User: A tryptophan sits on a loop of my target, beside a second tryptophan, in a site rich in arginine and histidine. The protein is a glycosyltransferase 2-like domain-containing protein from Candidatus Marinimicrobia, and I have a 74-residue minibinder for it.

Target: MSNTNSSVYLLTRTHNRPENFQRCLESVSQQTVLPRWIIISDDPVDTYIDAATIPHQVYRPTPRKPCWWIRHHNPFNAYFNEALALIPDGHFIIYLDDDDILLDNTWVETILQKDCDVLIGKFQLGSAHQNRVIGEKLERGKIGGSCVAVRSEIARRHPWPRRGGGDFMFLQSLAKRYTFTWHAEIVAGVQENLGHSWGRRKSY

Starting binder: MNIEKIKEYFKDKSVDEVIEEYNDIRNDKIEGIQELIKLPEQIDKEYALDLIKDYLKDAKEMTELFVEVIKDKL

Predicted starting complex, target first:
């Protein structure tokens, strides 16, 4: 049954990466049904966001500083947790950082047509990872945060841990309460040869 | 964790800058614990307790490393 009053909210973090952001934007703009886009930027000089050509809302968290010398410290996961406060119950959440792109133009539309709490699509890794596809099972390194579409009220109650692999731990937390519906198609992927994942961002 | 790389990173930083970085990370761990405590019935109890223990273990290890870094500033 489709959710006629539901939307898909897309949460995208960006930090001083206008080229990556532009490619991410281009991929989002091609969706058959556009998401409600919340763009998260902790840098007030990221003015490239204001030029985005599709409707969006901007959330500017208080900036957090990663501790690079503790490998698993990732305070930026709090940004996703904070942004969920802006979203009412009865919607779906997908996560896509500025170094990733949507690869299935029907992903948002597909999510709205499913009657499930947690939907997992596949994700295309890049050449540095032998072009592996993930999102087929709940195992570290075989699934990530850009694979999931989850109901907004559920996502809000399962915060991303503030550490490396926090997206995987978020998915483990969901799996203790919810059965995953596995979608057979590739829905998103990493941008080749540009940027670093948000989990590896350093304070420069 | 490579203490020599950590000492090299802090080599040119003031004691105040070292303390500021320590406080930022400590506060992040405290916030993470508070976040989990506020949602006990939705999240699996054993999972939440393991994560709180993990955050506290990190805070302890951080404190020990800061002592080593501060010794170089004395």
């Amino acid at each position: 049954m489709s959710n006629t009053n539901s939307s898909v909210y897309l949460l995208t973090r960006t930090h001083n990466r206008p080229e990556n952001f532009q490619r991410c934007l281009e991929s989002v703009s091609q969706q058959t049904v556009l998401p409600r886009w919340i763009i998260i930027s902790d840098d007030p000089v990221d003015t490239y966001i204001d030029a985005a050509t599709i409707p969006h809302q901007v959330y500017r968290p208080t900036p957090r500083k990663p501790c690079w010398w503790i490998r698993h410290h990732n305070p930026f996961n709090a940004y996703f947790n904070e942004a969920l406060a802006l979203i009412p119950d009865g919607h779906f959440i997908i996560y896509l950082d500025d170094d990733d792109i949507l690869l299935d133009n029907t992903w948002v539309e597909t999510i709205l047509q499913k009657d499930c709490d947690v939907l997992i699509g596949k994700f295309q890794l890049g050449s540095a990872h032998q072009n592996r596809v993930i999102g087929e099972k709940l195992e570290r390194g075989k699934i990530g945060g850009s694979c999931v579409a989850v109901r907004s009220e559920i996502a809000r109650r399962h915060p991303w841990p503030r550490r490396g692999g926090g997206d995987f731990m978020f998915l483990q937390s969901l799996a203790k309460r919810y059965t995953f519906t596995w979608h057979a198609e590739i829905v998103a992927g990493v941008q080749e040869n540009l940027g670093h994942s948000w989990g590896r961002r350093k304070s420069y | 964790m490579n203490i020599e790389k950590i000492k090299e990173y802090f080599k040119d930083k003031s004691v105040d800058e070292v303390i500021e970085e320590y406080n930022d990370i400590r506060n992040d761990k405290i916030e993470g614990i508070q976040e989990l405590i506020k949602l006990p019935e939705q999240i699996d109890k054993e999972y939440a307790l393991d994560l709180i223990k993990d955050y506290l273990k990190d805070a302890k290890e951080m404190t020990e490393l800061f002592v080593e870094v501060i010794k170089d500033k004395l």

How do they meet?

Advisor: That tryptophan is the target's Trp69, and the binder's three helices gather hydrophobic side chains around it. Acidic residues on the binder's helix 2 pair with the target's Arg64, Lys65 and Arg162, while helix 3 lies along its Pro161, Arg163 and Met169. All structures and binding outcomes here are predicted from models of the complex, not measured.

User: What happens if the binder takes Asp28 to Phe in helix 2 and Gln42 to Tyr in the following loop?

Advisor: Predicted binding is greatly reduced, so the starting design stays. Asp28 forms salt bridges with the target's Arg64 and Arg162 and hydrogen-bonds to its His73, while Gln42 rests on its Arg157. The mutant cannot be placed reliably, so its contacts are unknown. Losing a negative charge between arginines is a plausible cause, though Tyr42 may contribute.

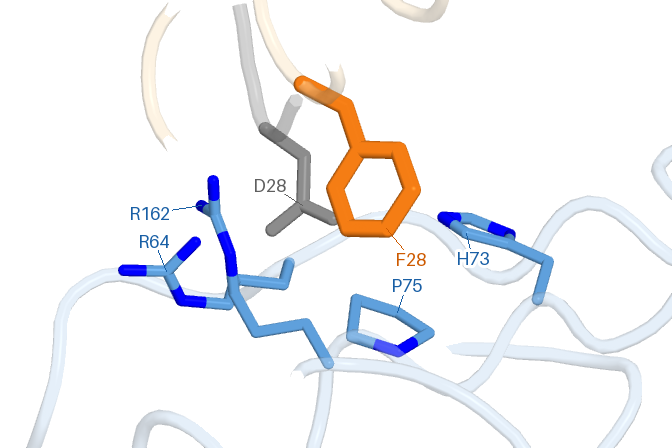
Asp28 to Phe near the target's Arg64, His73, Pro75 and Arg162, with the old side chain gray, the new one orange and target residues blue. Here and below, any dashes link polar atoms that lie close in one sampled model; the description keeps to bonds found in a majority of the models.

User: What about Gln42 to Lys, with Asp54 to Leu in helix 3?

Advisor: Predicted binding is improved, and this becomes the best design so far. Leu54 trades a salt bridge with the target's Arg163 for packing against that residue and Met169. Lys42 only grazes the target's Arg157. Methionine and the carbon stem of arginine both suit a hydrophobic neighbor, which may explain the gain.

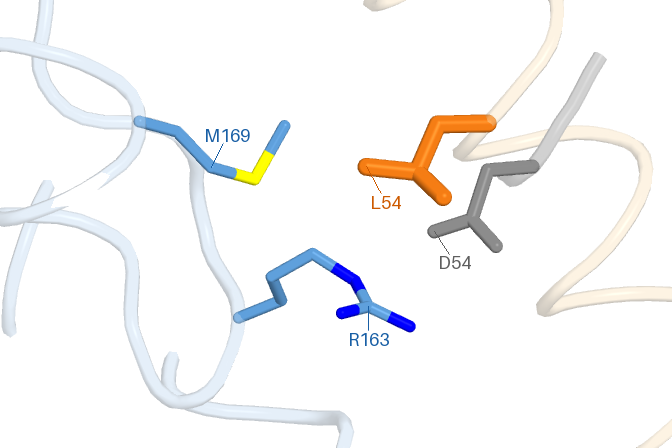
Asp54 to Leu beside the target's Arg163 and Met169.

User: And Tyr22 to Phe in helix 2, with Leu74 to Gln at the C-terminus?

Advisor: This is expected to be a stronger binder, so both mutations are kept. Tyr22 has no lasting target contact, whereas Phe22 lies against the target's Trp69, although the binder's Phe66 loses touch with it. Dropping the hydroxyl may let the ring settle into this nonpolar cluster. Position 74 stays off the interface.

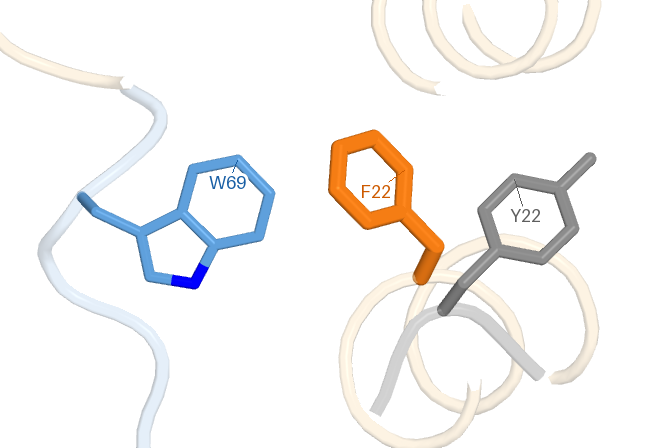
Tyr22 to Phe beside the target's Trp69.

User: How does Asp24 to Trp in helix 2 fare with Tyr55 to Met in helix 3?

Advisor: The pair is predicted to impair binding and is dropped. Trp24 still touches the target's Lys65 but cannot form the salt bridge. Tyr55 sits on the target's Pro161 and hydrogen-bonds to the backbone of its Arg162; Met55, with neither ring nor hydroxyl, does neither. Either loss could matter.

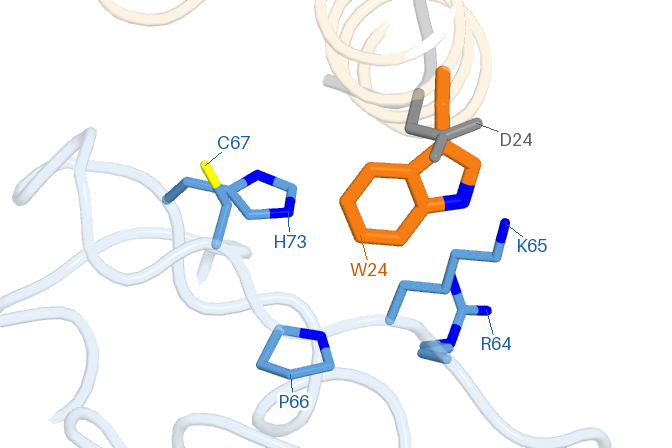
Asp24 to Trp near the target's Arg64, Lys65, Cys67 and His73.

User: What of Leu39 to Asn in the loop and Phe66 to Arg in helix 3?

Advisor: This mutant is a better predicted binder and becomes the best design so far. Neither position holds a steady target contact in the preceding design or this one. The binder's Glu61 gains a hydrogen bond to the target's His72 as Met62 loses contact with it, but the contacts do not clearly explain the improvement.

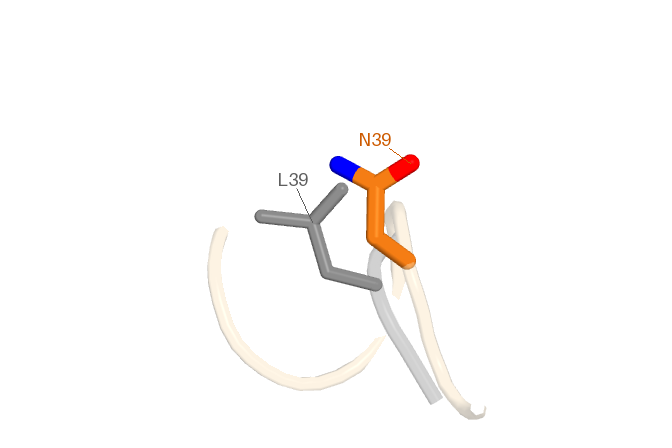
Leu39 to Asn, with no target residue near enough to draw.

User: Suppose helix 2 takes Ile25 to Ser and Gly32 to Asp?

Advisor: Predicted binding is reduced, so neither is kept. Ile25 nestles among the target's Cys67, Trp69 and His73, and the smaller, polar serine no longer reaches Cys67. Asp32 gains a salt bridge to the target's Arg162, but the binder's Glu35 loses its own, and Asp28 loses its bridge to the target's Arg64. The added acid seems to reshuffle pairings while the packing thins.

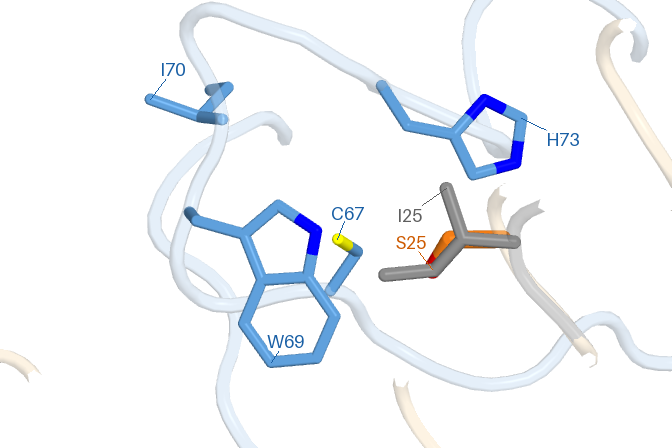
Ile25 to Ser among the target's Cys67, Trp69, Ile70 and His73.

User: And Phe10 to Tyr in helix 1, with Tyr47 to Thr in helix 3?

Advisor: Predicted binding is essentially unchanged, and the best design so far stands. Tyr10 adds a hydrogen bond to the target's Trp69, though the binder's Ile6, Glu21 and Phe22 lose contact with it. Thr47 gives up tyrosine's spread over the target's His158, Pro159 and Ser173 for a hydrogen bond to His158. Gains and losses may cancel.

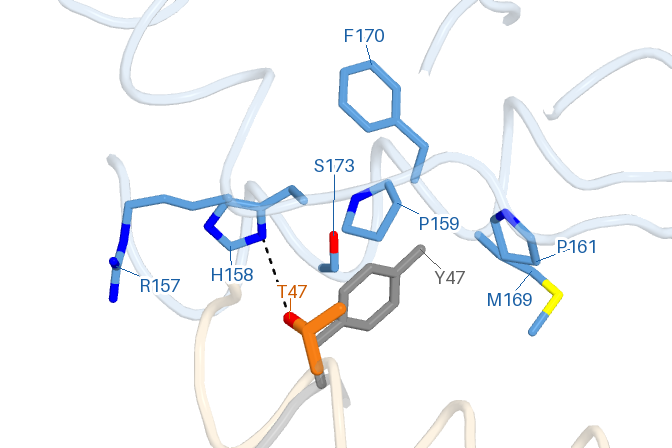
Tyr47 to Thr near the target's His158, Pro159 and Ser173.

User: What do Glu20 to Lys and Glu35 to Thr, both in helix 2, do?

Advisor: They leave predicted binding about the same and are not adopted. Lys20 replaces a salt bridge to the target's Lys65 with a nearby like charge, and Thr35 gives up one to its Arg162. These bridges appear dispensable, perhaps because the binder's Asp24 and Asp28 serve the same partners.

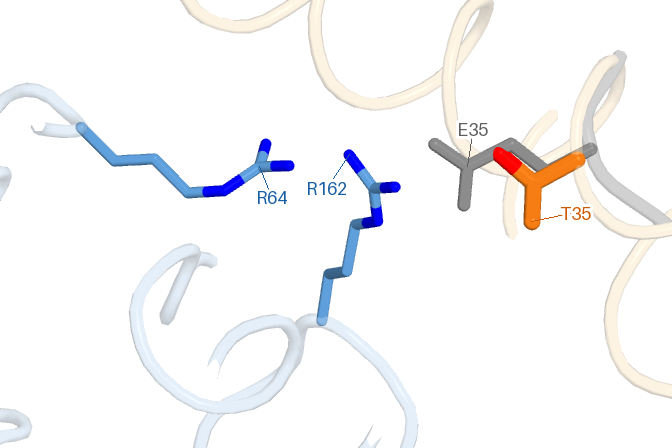
Glu35 to Thr near the target's Arg64 and Arg162.

User: How about Lys42 to Ile and Ile43 to Val in the loop?

Advisor: Predicted binding holds level, so nothing is carried forward. Lys42 only brushes the target's Arg156 and Arg157, whereas Ile42 settles against Arg156. Val43, one carbon shorter, keeps isoleucine's contact with the target's Pro159. The added packing brings no evident benefit.

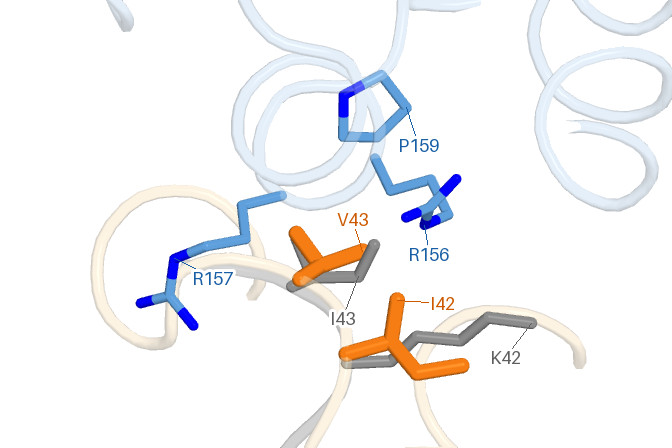
Lys42 to Ile and Ile43 to Val beside the target's Arg156, Arg157 and Pro159.

User: And Ile6 to Val in helix 1, with Ile43 to Thr?

Advisor: The mutant is expected to bind about as well, and the best design so far is retained. Val6 still meets the target's Trp69, and Thr43 its Pro159. Both share isoleucine's branching near the backbone, which may be enough to preserve these contacts.

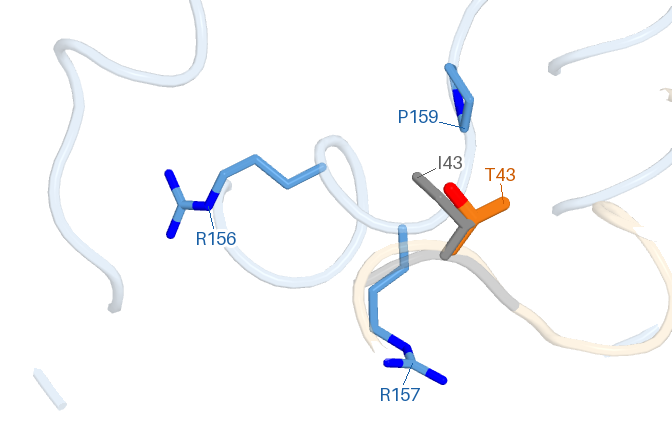
Ile43 to Thr near the target's Arg156, Arg157 and Pro159.

User: What about Phe22 to Gln and Gly32 to Ala in helix 2?

Advisor: This is a poorer predicted binder and is set aside. Gln22 leaves the target's Trp69 and only skims its Trp68. The binder's Tyr9 and Phe10 also come off Trp69, while its Met62 and Leu65 move in. Ala32, like glycine, hardly reaches the target's Arg162, so disruption of the aromatic cluster is the likelier cause.

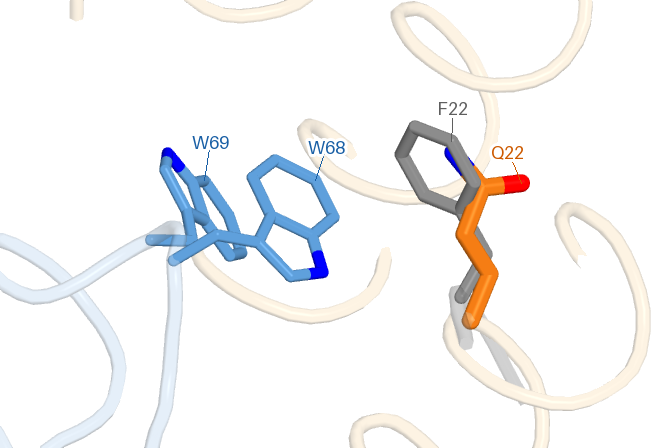
Phe22 to Gln beside the target's Trp68 and Trp69.

User: And Asp28 to Ser with Tyr55 to Trp?

Advisor: Expect a weaker binder, so the pair is discarded. Ser28 keeps a backbone hydrogen bond to the target's Arg162 but loses the salt bridges to it and Arg64. Trp55 still covers the target's Pro161, yet lacks tyrosine's hydroxyl and loses the bond to the Arg162 backbone. Both mutations loosen the hold on that arginine, and their effects cannot be separated.

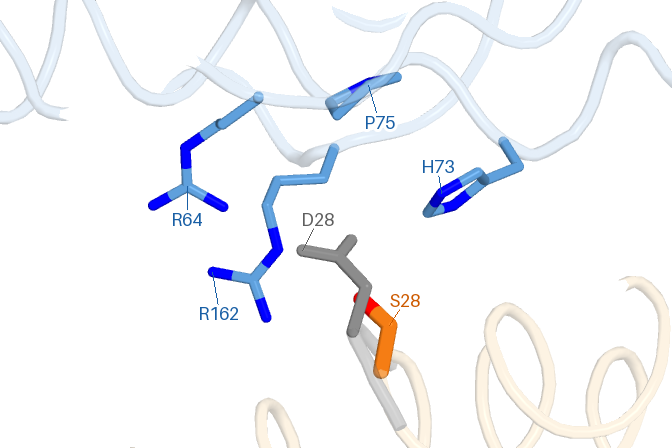
Asp28 to Ser near the target's Arg64, His73, Pro75 and Arg162.

User: What happens with Asp24 to Glu, plus Leu51 to Tyr in helix 3?

Advisor: Predicted binding is sharply reduced, and neither is kept. Glu24 retains the salt bridge to the target's Lys65, and Tyr51, like leucine, touches its Pro161. Elsewhere the binder's Glu20 loses the target's Lys65, and Glu21 its hydrogen bond to Trp69. The bulkier ring may crowd the interface, but the contacts do not account for so large a drop.

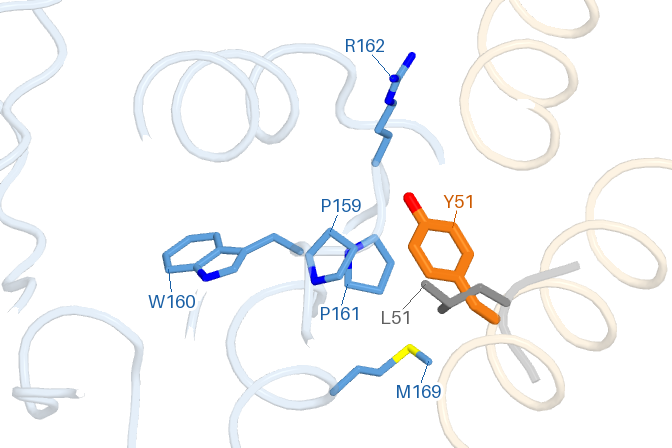
Leu51 to Tyr near the target's Pro159, Trp160, Pro161, Arg162 and Met169.

User: How do Glu21 to Asp and Glu35 to Pro in helix 2 compare?

Advisor: Predicted binding is about unchanged, so the best design so far stays. The shorter Asp21 touches the target's Trp69 without glutamate's hydrogen bond, and Pro35 abandons the salt bridge to its Arg162. Neither interaction looks essential, though a new bridge from the binder's Glu46 to the target's Lys176 may compensate.

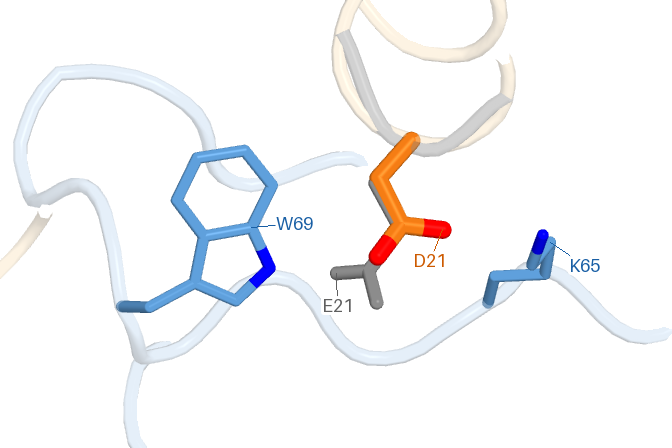
Glu21 to Asp beside the target's Lys65 and Trp69.

User: And Asp24 to Leu, with Asp58 to Lys in helix 3?

Advisor: They make no real difference to predicted binding and are not taken up. Leu24 rests on the target's Lys65 without a salt bridge. Lys58 swaps contacts with the target's His72 and Arg163 for a hydrogen bond to its Arg71 backbone. The binder's Glu20 also loses its bridge, so charge pairing with the target's Lys65 appears optional.

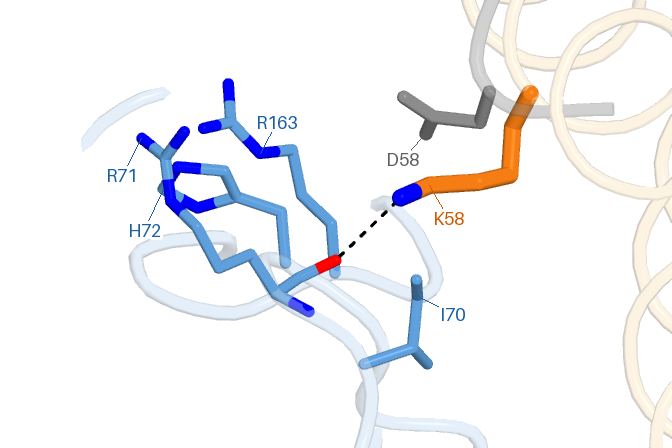
Asp58 to Lys near the target's Ile70, Arg71, His72 and Arg163.

User: What about Ile43 to Met and Asp58 to Thr?

Advisor: This is expected to be a comparable binder, and it is not carried forward. Met43 keeps the contact with the target's Pro159. Thr58 loses the salt bridge to its Arg163 and scarcely meets its His72, suggesting again that position 58 need not be acidic.

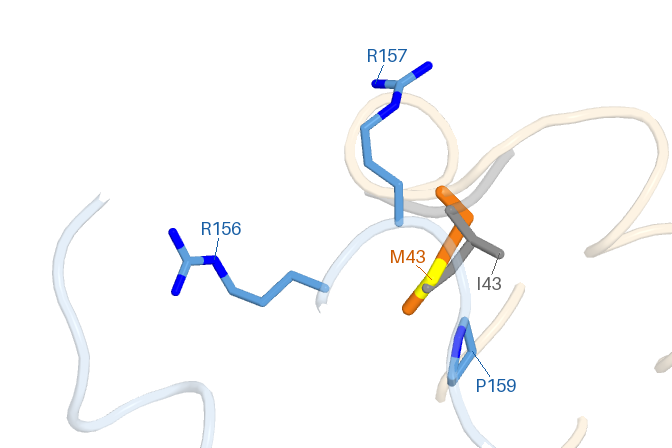
Ile43 to Met near the target's Arg156, Arg157 and Pro159.

User: And Phe22 to Trp with Glu31 to Lys, both in helix 2?

Advisor: These mutations are predicted to impair binding and are left out. Trp22 loses phenylalanine's contact with the target's Trp69, perhaps because the larger ring does not fit. Lys31 gives up a salt bridge to the target's Arg162 and brings positive charge close to its Arg64. Either could be responsible.

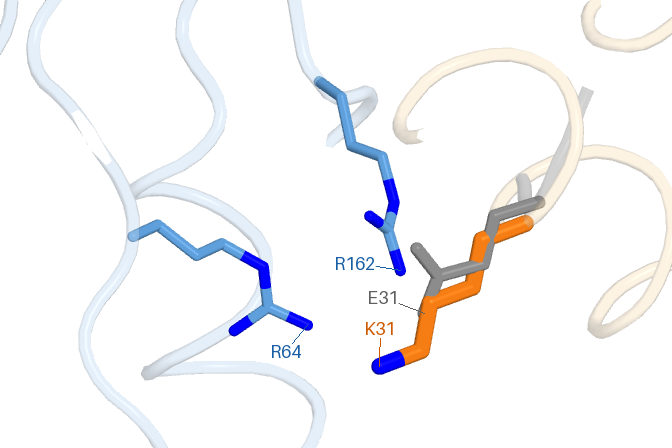
Glu31 to Lys near the target's Arg64 and Arg162.

User: What do Ile43 to Thr and Leu54 to Val do together?

Advisor: They are predicted to improve binding, and both are kept. Thr43 stays on the target's Pro159, and Val54 on its Arg163 and Met169. The binder's Tyr47 now reaches the target's Met169, and Ile6 its Ile70, although Glu20 and Glu31 lose their salt bridges. Thr43 brings no gain when paired with Val6, so the compact valine at 54 may be what helps, possibly by letting helix 3 sit closer.

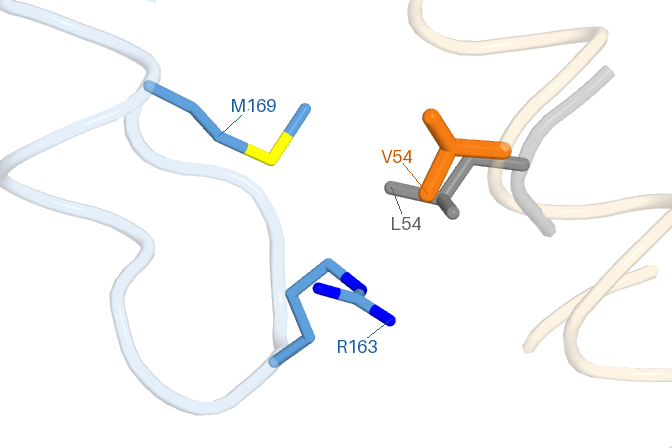
Leu54 to Val beside the target's Arg163 and Met169.

User: Which design is best overall?

Advisor: That mutant, which is predicted to bind far better than the start. It carries Tyr22 to Phe, Leu39 to Asn, Gln42 to Lys, Ile43 to Thr, Asp54 to Val, Phe66 to Arg and Leu74 to Gln.

Final binder: MNIEKIKEYFKDKSVDEVIEEFNDIRNDKIEGIQELIKNPEKTDKEYALDLIKVYLKDAKEMTELRVEVIKDKQ

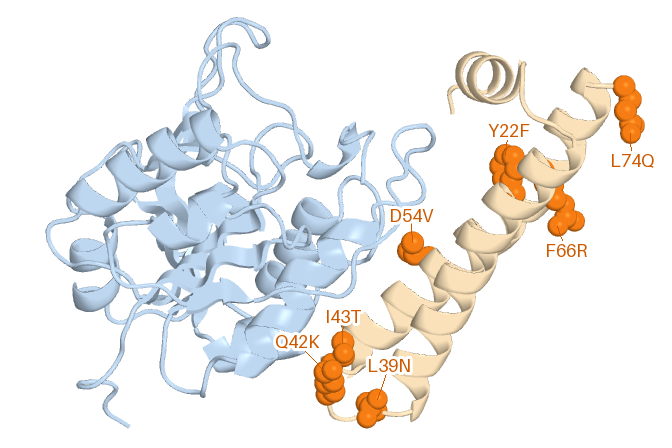
The whole final complex, with the target pale blue, the binder pale orange and side chains that differ from the start as orange spheres.

User: So what does this target want from a binder?

Advisor: Mutations come in pairs here, so each position's role is an inference. The predictions favor a hydrophobic cradle for the target's Trp69, built from the binder's Ile6, Tyr9, Phe10, Phe22 and Ile25. They favor aspartate at binder position 28, between the target's Arg64 and Arg162. Along helix 3, they favor Leu51 on the target's Pro161, Tyr55 bonding to its Arg162 backbone, and a compact hydrophobic residue at 54 against its Arg163 and Met169.

Binder positions 20, 35, 42, 43 and 58 accept varied side chains, and many salt bridges seem expendable. The predictions argue against removing the acid at 28, replacing the tyrosine at 55, or putting glutamine or tryptophan at 22, serine at 25, lysine at 31 or a bulky ring at 51.